# Mutating a helical minibinder against Sulfurovum cytochrome C

A lone tryptophan sits at the very end of the target, cytochrome C from Sulfurovum. Its broad ring marks one edge of a largely helical site, where leucines and methionines lie among polar and charged side chains.

Target sequence: MKKALLMSVLVSGALFAQPEHFQPDRMKNMADMETAMSTIQKGFLYDNINVVKNGVKDLKRTVKHTESFMKEGVGENKINNKMYAQKQAVAISNMADEISATFAKGDRYSAANNYLLILSKCLSCHQTIRSW

Starting binder, 74 residues: MRDFFRDMMMEFMLEFPRQLLAELLRRIKRRRHRRMIRELQRMVREAQRSVKRGEPDLDMIQEINREVFRLMAQ

Backbone model:
Amino acid sequence: MKKALLMSVLVSGALFAQPEHFQPDRMKNMADMETAMSTIQKGFLYDNINVVKNGVKDLKRTVKHTESFMKEGVGENKINNKMYAQKQAVAISNMADEISATFAKGDRYSAANNYLLILSKCLSCHQTIRSW
Amino acid sequence: MRDFFRDMMMEFMLEFPRQLLAELLRRIKRRRHRRMIRELQRMVREAQRSVKRGEPDLDMIQEINREVFRLMAQ
Repeated sequence: MKKALLMSVLVSGALFAQPEHFQPDRMKNMADMETAMSTIQKGFLYDNINVVKNGVKDLKRTVKHTESFMKEGVGENKINNKMYAQKQAVAISNMADEISATFAKGDRYSAANNYLLILSKCLSCHQTIRSW
Repeated sequence: MRDFFRDMMMEFMLEFPRQLLAELLRRIKRRRHRRMIRELQRMVREAQRSVKRGEPDLDMIQEINREVFRLMAQ
């Protein structure tokens, strides 16, 4: 009875401490990143630079936080994933800054195009890191 | 002899087909994800064309955003 209870606790503890334990933090960061992208889109729809700027700020923060999850090297290419993720985070942050700058100038084409390039970059990064 | 045969049959009948099935399923899953990514990239290019025409397809852009992050959550 006590030994069976102890083994159950150890098994549960191992599952809780494994990658699944860190997965909720990664999933929350991905949800926050999606929310940031949606906020930028709302800024476009309502022609509101402050909403756009807030979304860009949140996007840059969540993109940089994603680097932290890649430092441990999850998946098949641990070292490549860290270096690749760092390069992509910088690229996305630069594109996000360009959204704010071009939207402030009234250049909605460039702002929307940078938004779409960020989405394309997310797909490419995901494909590379997941080895798809 | 009986134990040897049983162990050999268990190894052959269970491990070999299980490894083959796992490899096939992994290849199918990988192909599905690649197709989804290619399709979304094509939709991004189509959305970019709508922006260049001066008529941004906002519904398509919202759909791309939703599907990208749904895929990234997997």

Every structure and binding outcome here was predicted by computation, and none was measured. The binder faced the target with its second and third helices, and each round applied script-chosen mutations to the best design so far.

## Round 1: R30->H, L40->M, I61->K, F69->Y

Binder R30 grazed target S131 and W132, while L40 rested on target L123, I61 on Y115 and L116, and F69 on M33, E34 and M37. The variant was predicted to perform far worse than the starting design.

It had no reliable pose to inspect. One possible cost was placing lysine's charge on a hydrophobic patch.

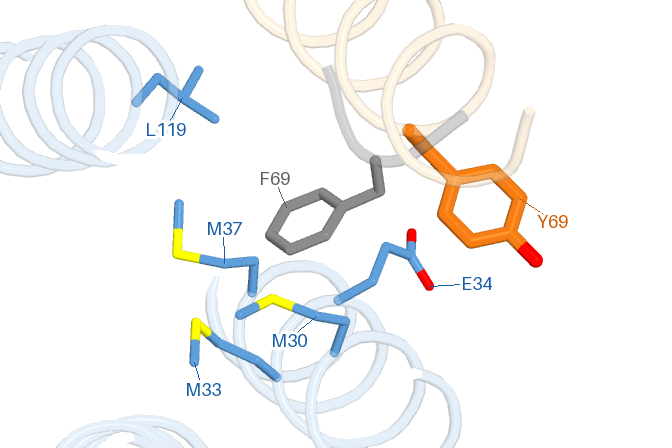
F69->Y near target M33, E34 and M37, with the old side chain gray, the new one orange and target residues blue. In every panel, a dashed line is a polar contact in that particular model; the text counts only contacts that most of the models share.

## Round 2: R34->Y, K52->Y, Q62->H, M72->H

Binder R34 lay against target W132, K52 against Y109, and M72 against M30, C122 and H126. Binder Q62 just reached the target's Q41. With these mutations, the modelled hold loosened greatly.

The binder's placement was uncertain, though a rigid histidine may have fitted poorly where flexible methionine had been.

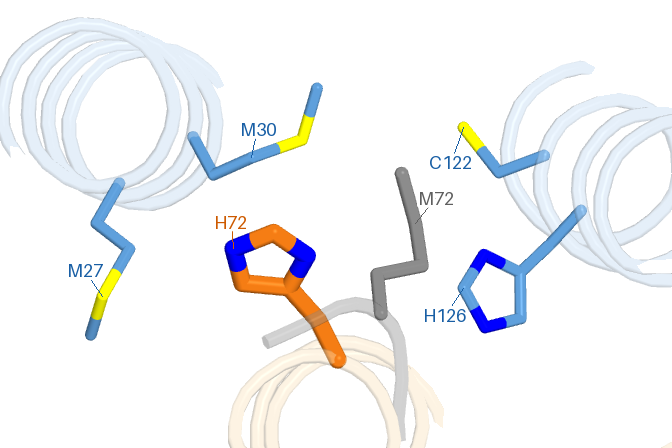
M72->H laid onto the earlier design's pose, near target M30, C122 and H126.

## Round 3: D3->E, N65->R

Binder D3, in the first helix, had no steady target contact. N65, in the third, hydrogen-bonded to target Y115 and touched L119. The variant plausibly bound far better, according to the prediction, and both mutations were carried forward.

R65 gave up the Y115 bond but formed a salt bridge with target E34 and a hydrogen bond to target Q41, while lying along M37, S38 and L119. Arginine's reach and positive charge probably explain the gain, although it was not tested apart from D3->E.

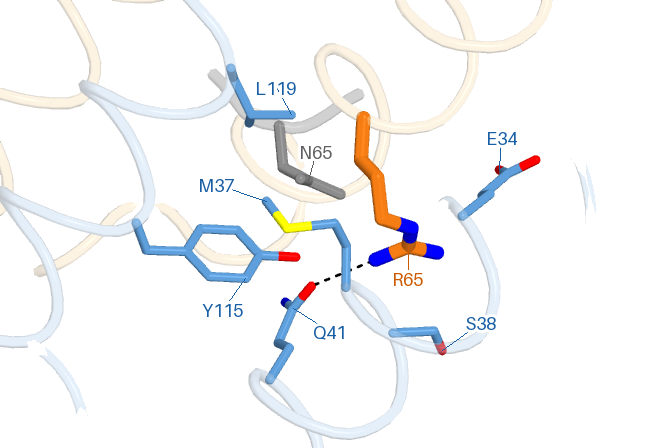
N65->R among target E34, M37, S38, Q41, Y115 and L119.

## Round 4: Q41->T, A47->W, V51->I, L71->Q

The binder's Q41 hydrogen-bonded to target S120 and S124. Binder A47 met target L116, V51 met Y109 and A112, and L71 met W132. Introducing these mutations brought a large decline in predicted binding.

No dependable pose emerged. Tryptophan may have been too bulky for alanine's place.

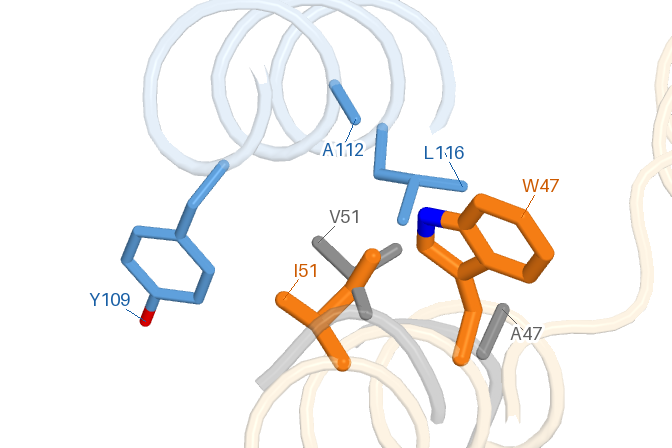
A47->W and V51->I laid onto the earlier design's pose, near target Y109, A112 and L116.

## Round 5: L25->Y, R34->V, K52->Y, F69->Y

Binder L25 had no lasting contact, whereas R34 touched target W132, K52 touched Y109, and F69 covered the patch around M37. Computed affinity declined steeply.

Without a trustworthy pose, contacts could not explain the loss.

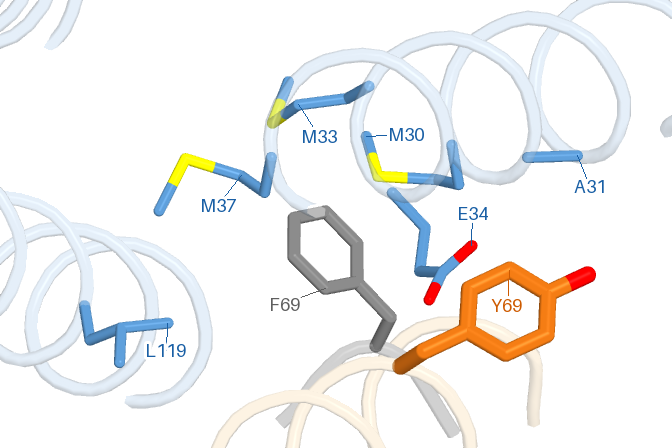
F69->Y beside target M30, M33, E34 and M37.

## Round 6: L40->R, Q48->E, R65->E, R66->K

Binder L40 rested on target L123, Q48 hydrogen-bonded to N113, and R65 paired with target E34, which binder R66 only brushed. The prediction flagged a possible large loss of affinity.

Binder E65 now put a negative charge beside target E34, likely turning attraction into repulsion. R40 still reached target L123, but E48 lacked the N113 bond, and binder Q41 lost its bonds to target S120.

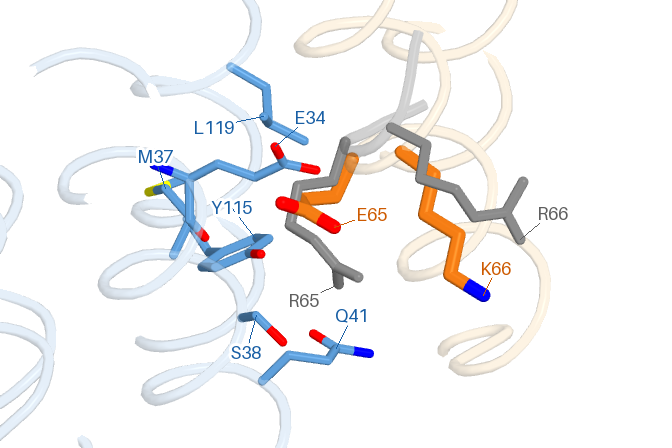
R65->E and R66->K near target E34, M37 and L119.

## Round 7: Q48->I, F69->Y

Binder Q48 bonded to target N113 and leaned on L116, while F69 sat against target M33, E34 and M37. The variant performed far worse in the prediction than the best design so far.

Its pose was unresolved. Isoleucine cannot make glutamine's hydrogen bond, and tyrosine adds a hydroxyl near methionines, so either could have hurt.

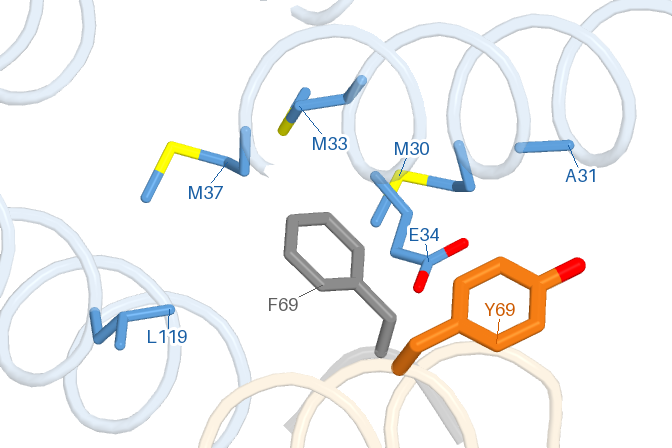
F69->Y with target M33, E34, M37 and L119.

## Round 8: I28->N, H33->E

In the binder's second helix, I28 made no steady contact and H33 lay on target W132. The predicted hold was about unchanged, and the mutations were not kept.

E33 gained a hydrogen bond to target H126 and a salt bridge with R130, but binder R30, R34 and I37 stopped resting on W132. The polar gains may have offset the lost packing.

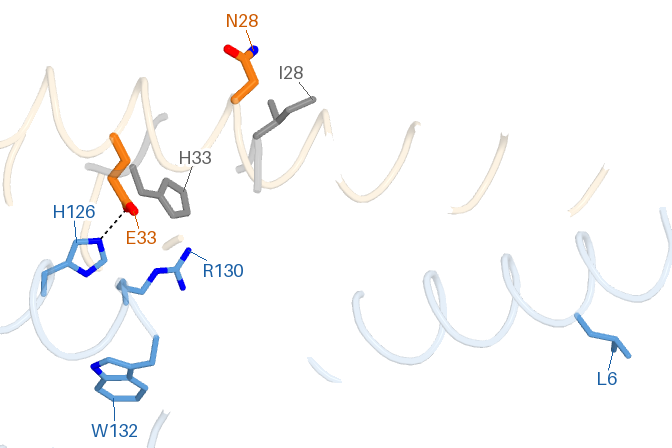
H33->E and I28->N with target H126, R130 and W132.

## Round 9: A47->F, R66->K

Binder A47 sat against target L116, and R66 skimmed target E34. As modelled, this variant plausibly bound far worse.

It could not be placed with confidence. As in round 4, a large ring at position 47 may have held the helices apart, though R66->K was not ruled out.

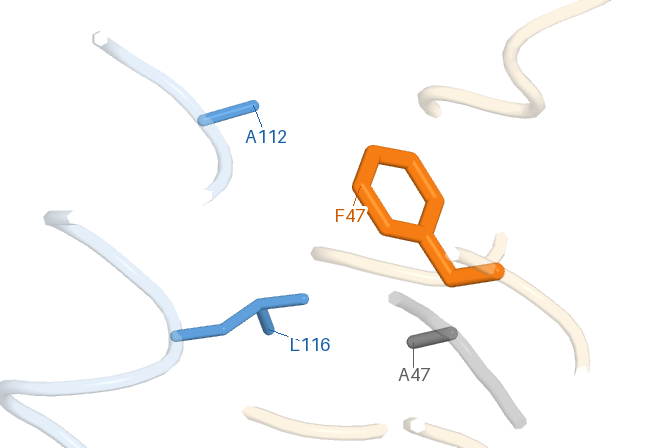
A47->F beside target A112 and L116.

## Round 10: R34->A, F69->I

Binder R34 leaned on target W132, and F69 on M33, E34 and M37. Making these swaps gave a sharp decline in computed binding.

No clear pose was found. Both side chains became smaller, which may have left target surface uncovered.

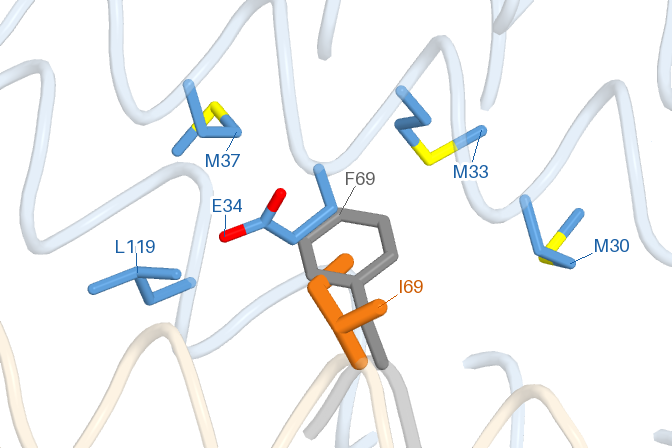
F69->I near target M33, E34 and M37.

## Round 11: Q48->N, R65->Y

Binder Q48 supplied the hydrogen bond to target N113, and R65 the salt bridge to E34. Predicted affinity fell a long way.

The new contacts were uncertain, but tyrosine lacks the charge for that bridge, and asparagine may have been too short to reach N113.

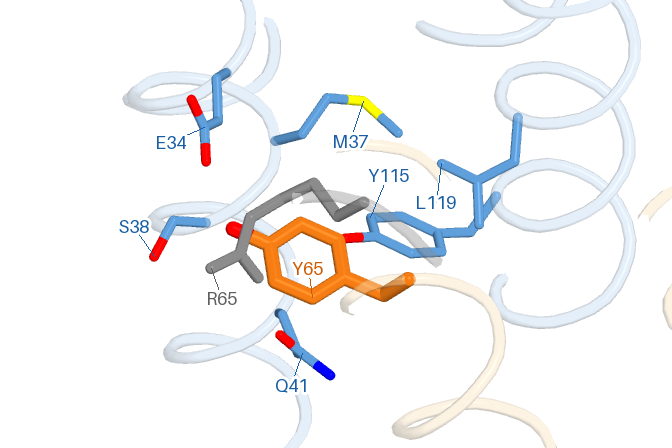
R65->Y among target E34, M37, S38 and Q41.

## Round 12: L25->K, H33->L, R34->G, Q41->S

Binder L25 had no steady partner, H33 and R34 touched target W132, and Q41 bonded to target S120 and S124. The calculation pointed to a possible loss of affinity.

L33 still covered W132, but G34 hardly reached it. Binder S41 lost the hydrogen bonds and only grazed target L123, so the shortened side chains were the likely cost.

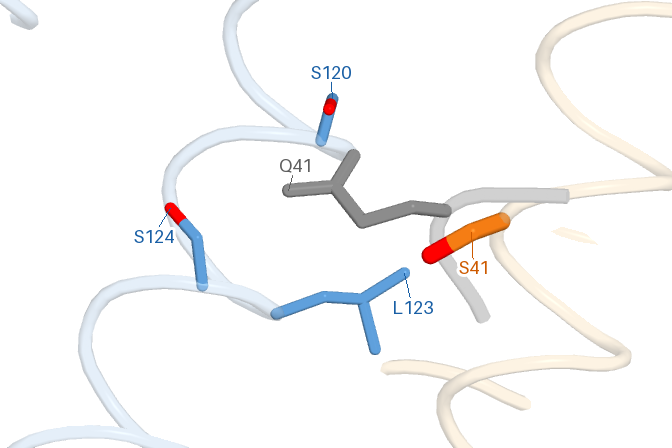
Q41->S near target S120, L123 and S124.

## Round 13: L25->F, Q62->M, I64->L, R65->K

Binder L25 lay outside the interface, Q62 brushed target Q41, I64 touched L119, and R65 paired with E34. The variant was predicted to perform on par with the best design so far and was not adopted.

K65 kept the salt bridge and hydrogen-bonded to target S38, L64 stayed on L119, and M62 settled against target Q41. This suggested that either long, positive side chain could serve at position 65.

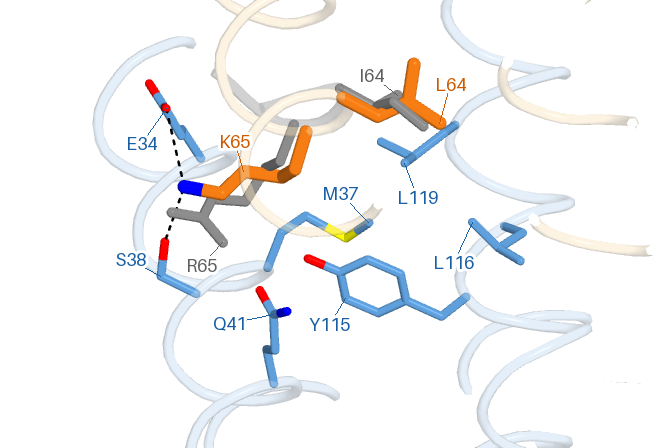
R65->K and I64->L near target E34, M37, S38 and L119.

## Round 14: I37->L, Q41->K, Q48->V, K52->V

Along the binder's second helix, I37 touched target L123, Q127 and W132, Q41 bonded to S120 and S124, Q48 bonded to N113, and K52 met Y109. The computed hold loosened markedly.

The pose was too uncertain to read, but replacing both glutamines may have disrupted their hydrogen bonds.

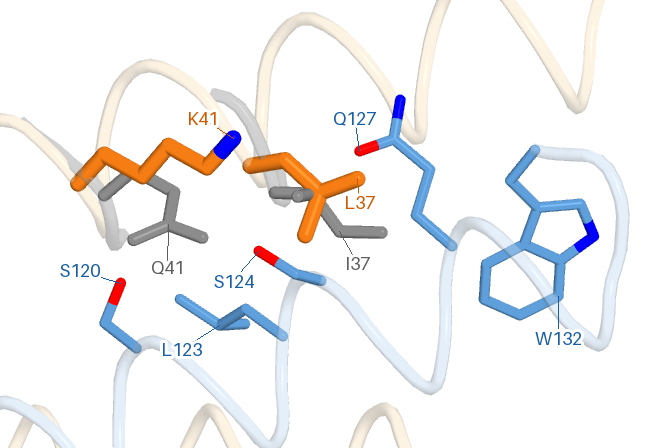
Q41->K and I37->L near target S120, L123, S124, Q127 and W132.

## Round 15: Q41->L, F69->Y

Binder Q41 bonded to target S120 and S124, and F69 covered target M33, E34 and M37. With these mutations in place, the binder plausibly bound far worse, by prediction.

L41 lay against target S120 and L123 without hydrogen bonds, Y69 kept phenylalanine's neighbors, and binder R30 slipped off target W132. The missing bonds, the added hydroxyl or both could have been responsible.

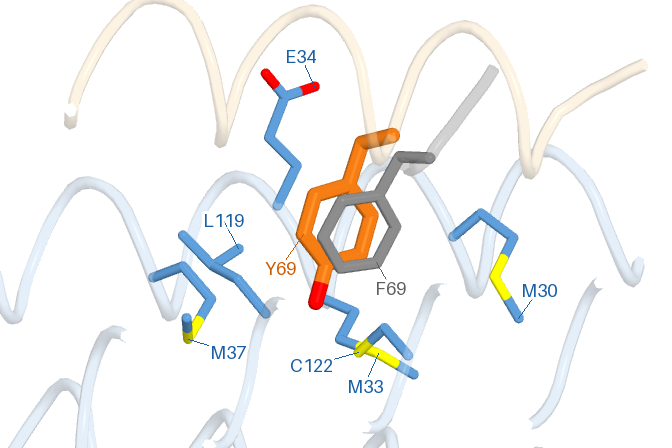
F69->Y with target M33, E34, M37 and C122.

## Round 16: I61->L, Q62->R

In the binder's third helix, I61 rested on target Y115 and L116, and Q62 lightly touched target Q41. These mutations produced a decline in predicted binding.

Both replacements kept the same partners, and binder R34 gained a hydrogen bond to the backbone of target W132. The contacts did not explain the decline.

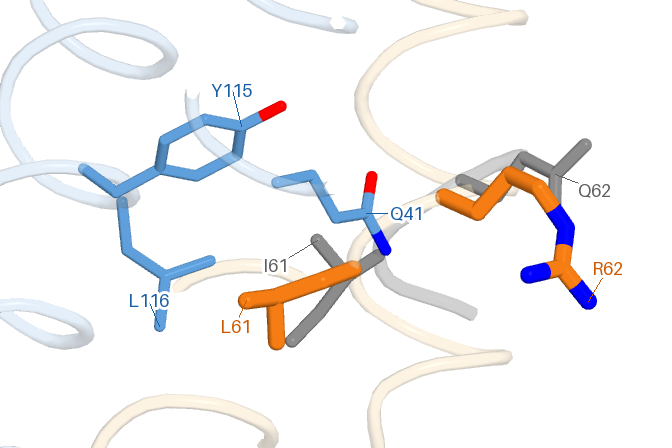
I61->L and Q62->R near target Q41, Y115 and L116.

## Round 17: L25->E, R34->E, I61->E, F69->Y

Binder L25 had no stable contact, while R34 met target W132, I61 met Y115 and L116, and F69 met M33, E34 and M37. Modelled affinity dropped heavily.

The binder's new E34 merely grazed target Q127, E61 lost target Y115, and Y69 kept only the target's E34. Binder I37 also left W132. Thinner hydrophobic packing probably contributed.

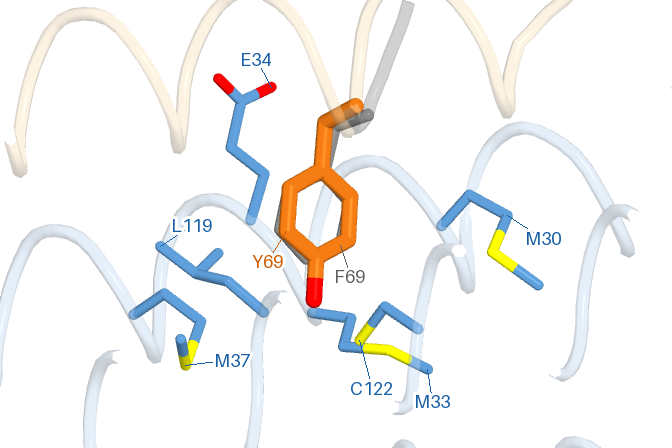
F69->Y near target M30, M33, E34 and M37.

## Round 18: L14->P, I28->V, I37->N, P56->I

Binder I37 lay against target L123, Q127 and W132. Binder I28 and the loop residues L14 and P56 had no steady contacts. The prediction flagged a possible affinity gain, and all four mutations were kept.

N37 hydrogen-bonded to the target backbone at L123 and W132, and I56 reached target R108, Y109 and A112, while P14 and V28 stayed clear. Binder Q41 traded target S120 for a bond to Q127, R34 bonded to the backbone of target S131, and L58 gained target F44. New bonds at one end and new packing at the other may both have helped.

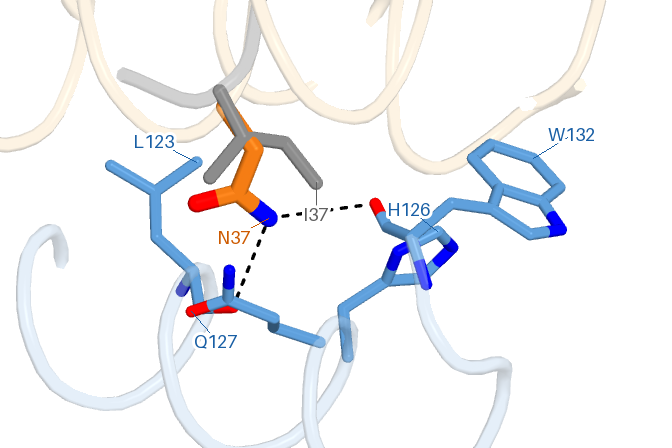
I37->N among target L123, H126, Q127 and W132.

## The final design

The best design overall came from round 18 and carried D3->E, L14->P, I28->V, I37->N, P56->I and N65->R. It was predicted to bind far better than the start.

Final sequence: MREFFRDMMMEFMPEFPRQLLAELLRRVKRRRHRRMNRELQRMVREAQRSVKRGEIDLDMIQEIRREVFRLMAQ

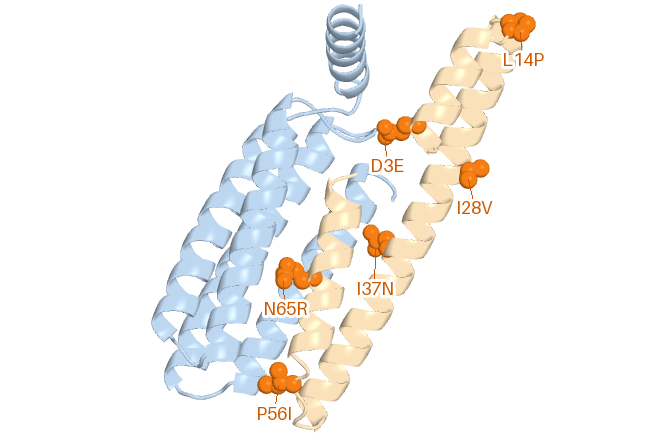
The final complex, with the target pale blue, the binder pale orange and side chains that differ from the start as orange spheres.

## What this target wants

The predictions favor a long, positive side chain at binder position 65, facing target E34. They also favor a hydrophobic core, with binder L40, V44, A47, I61 and V68 covering target Y115, L116, L119 and L123, and binder F69 and M72 against the target's methionines.

Around that core, they favor amides at binder positions 37, 41 and 48 for hydrogen bonding, and side chains long enough to meet target W132 at positions 30, 33, 34 and 71. A hydrophobic residue at binder position 56 may extend the interface beside target Y109.

Mutations always came in groups, so the warnings are inferences. The predictions argue against an acid or tyrosine at binder position 65, large rings at 47, charge at 61, and replacing the binder's Q41 or Q48. They also favor keeping F69, since every variant that changed it, even to tyrosine, was predicted to bind far worse.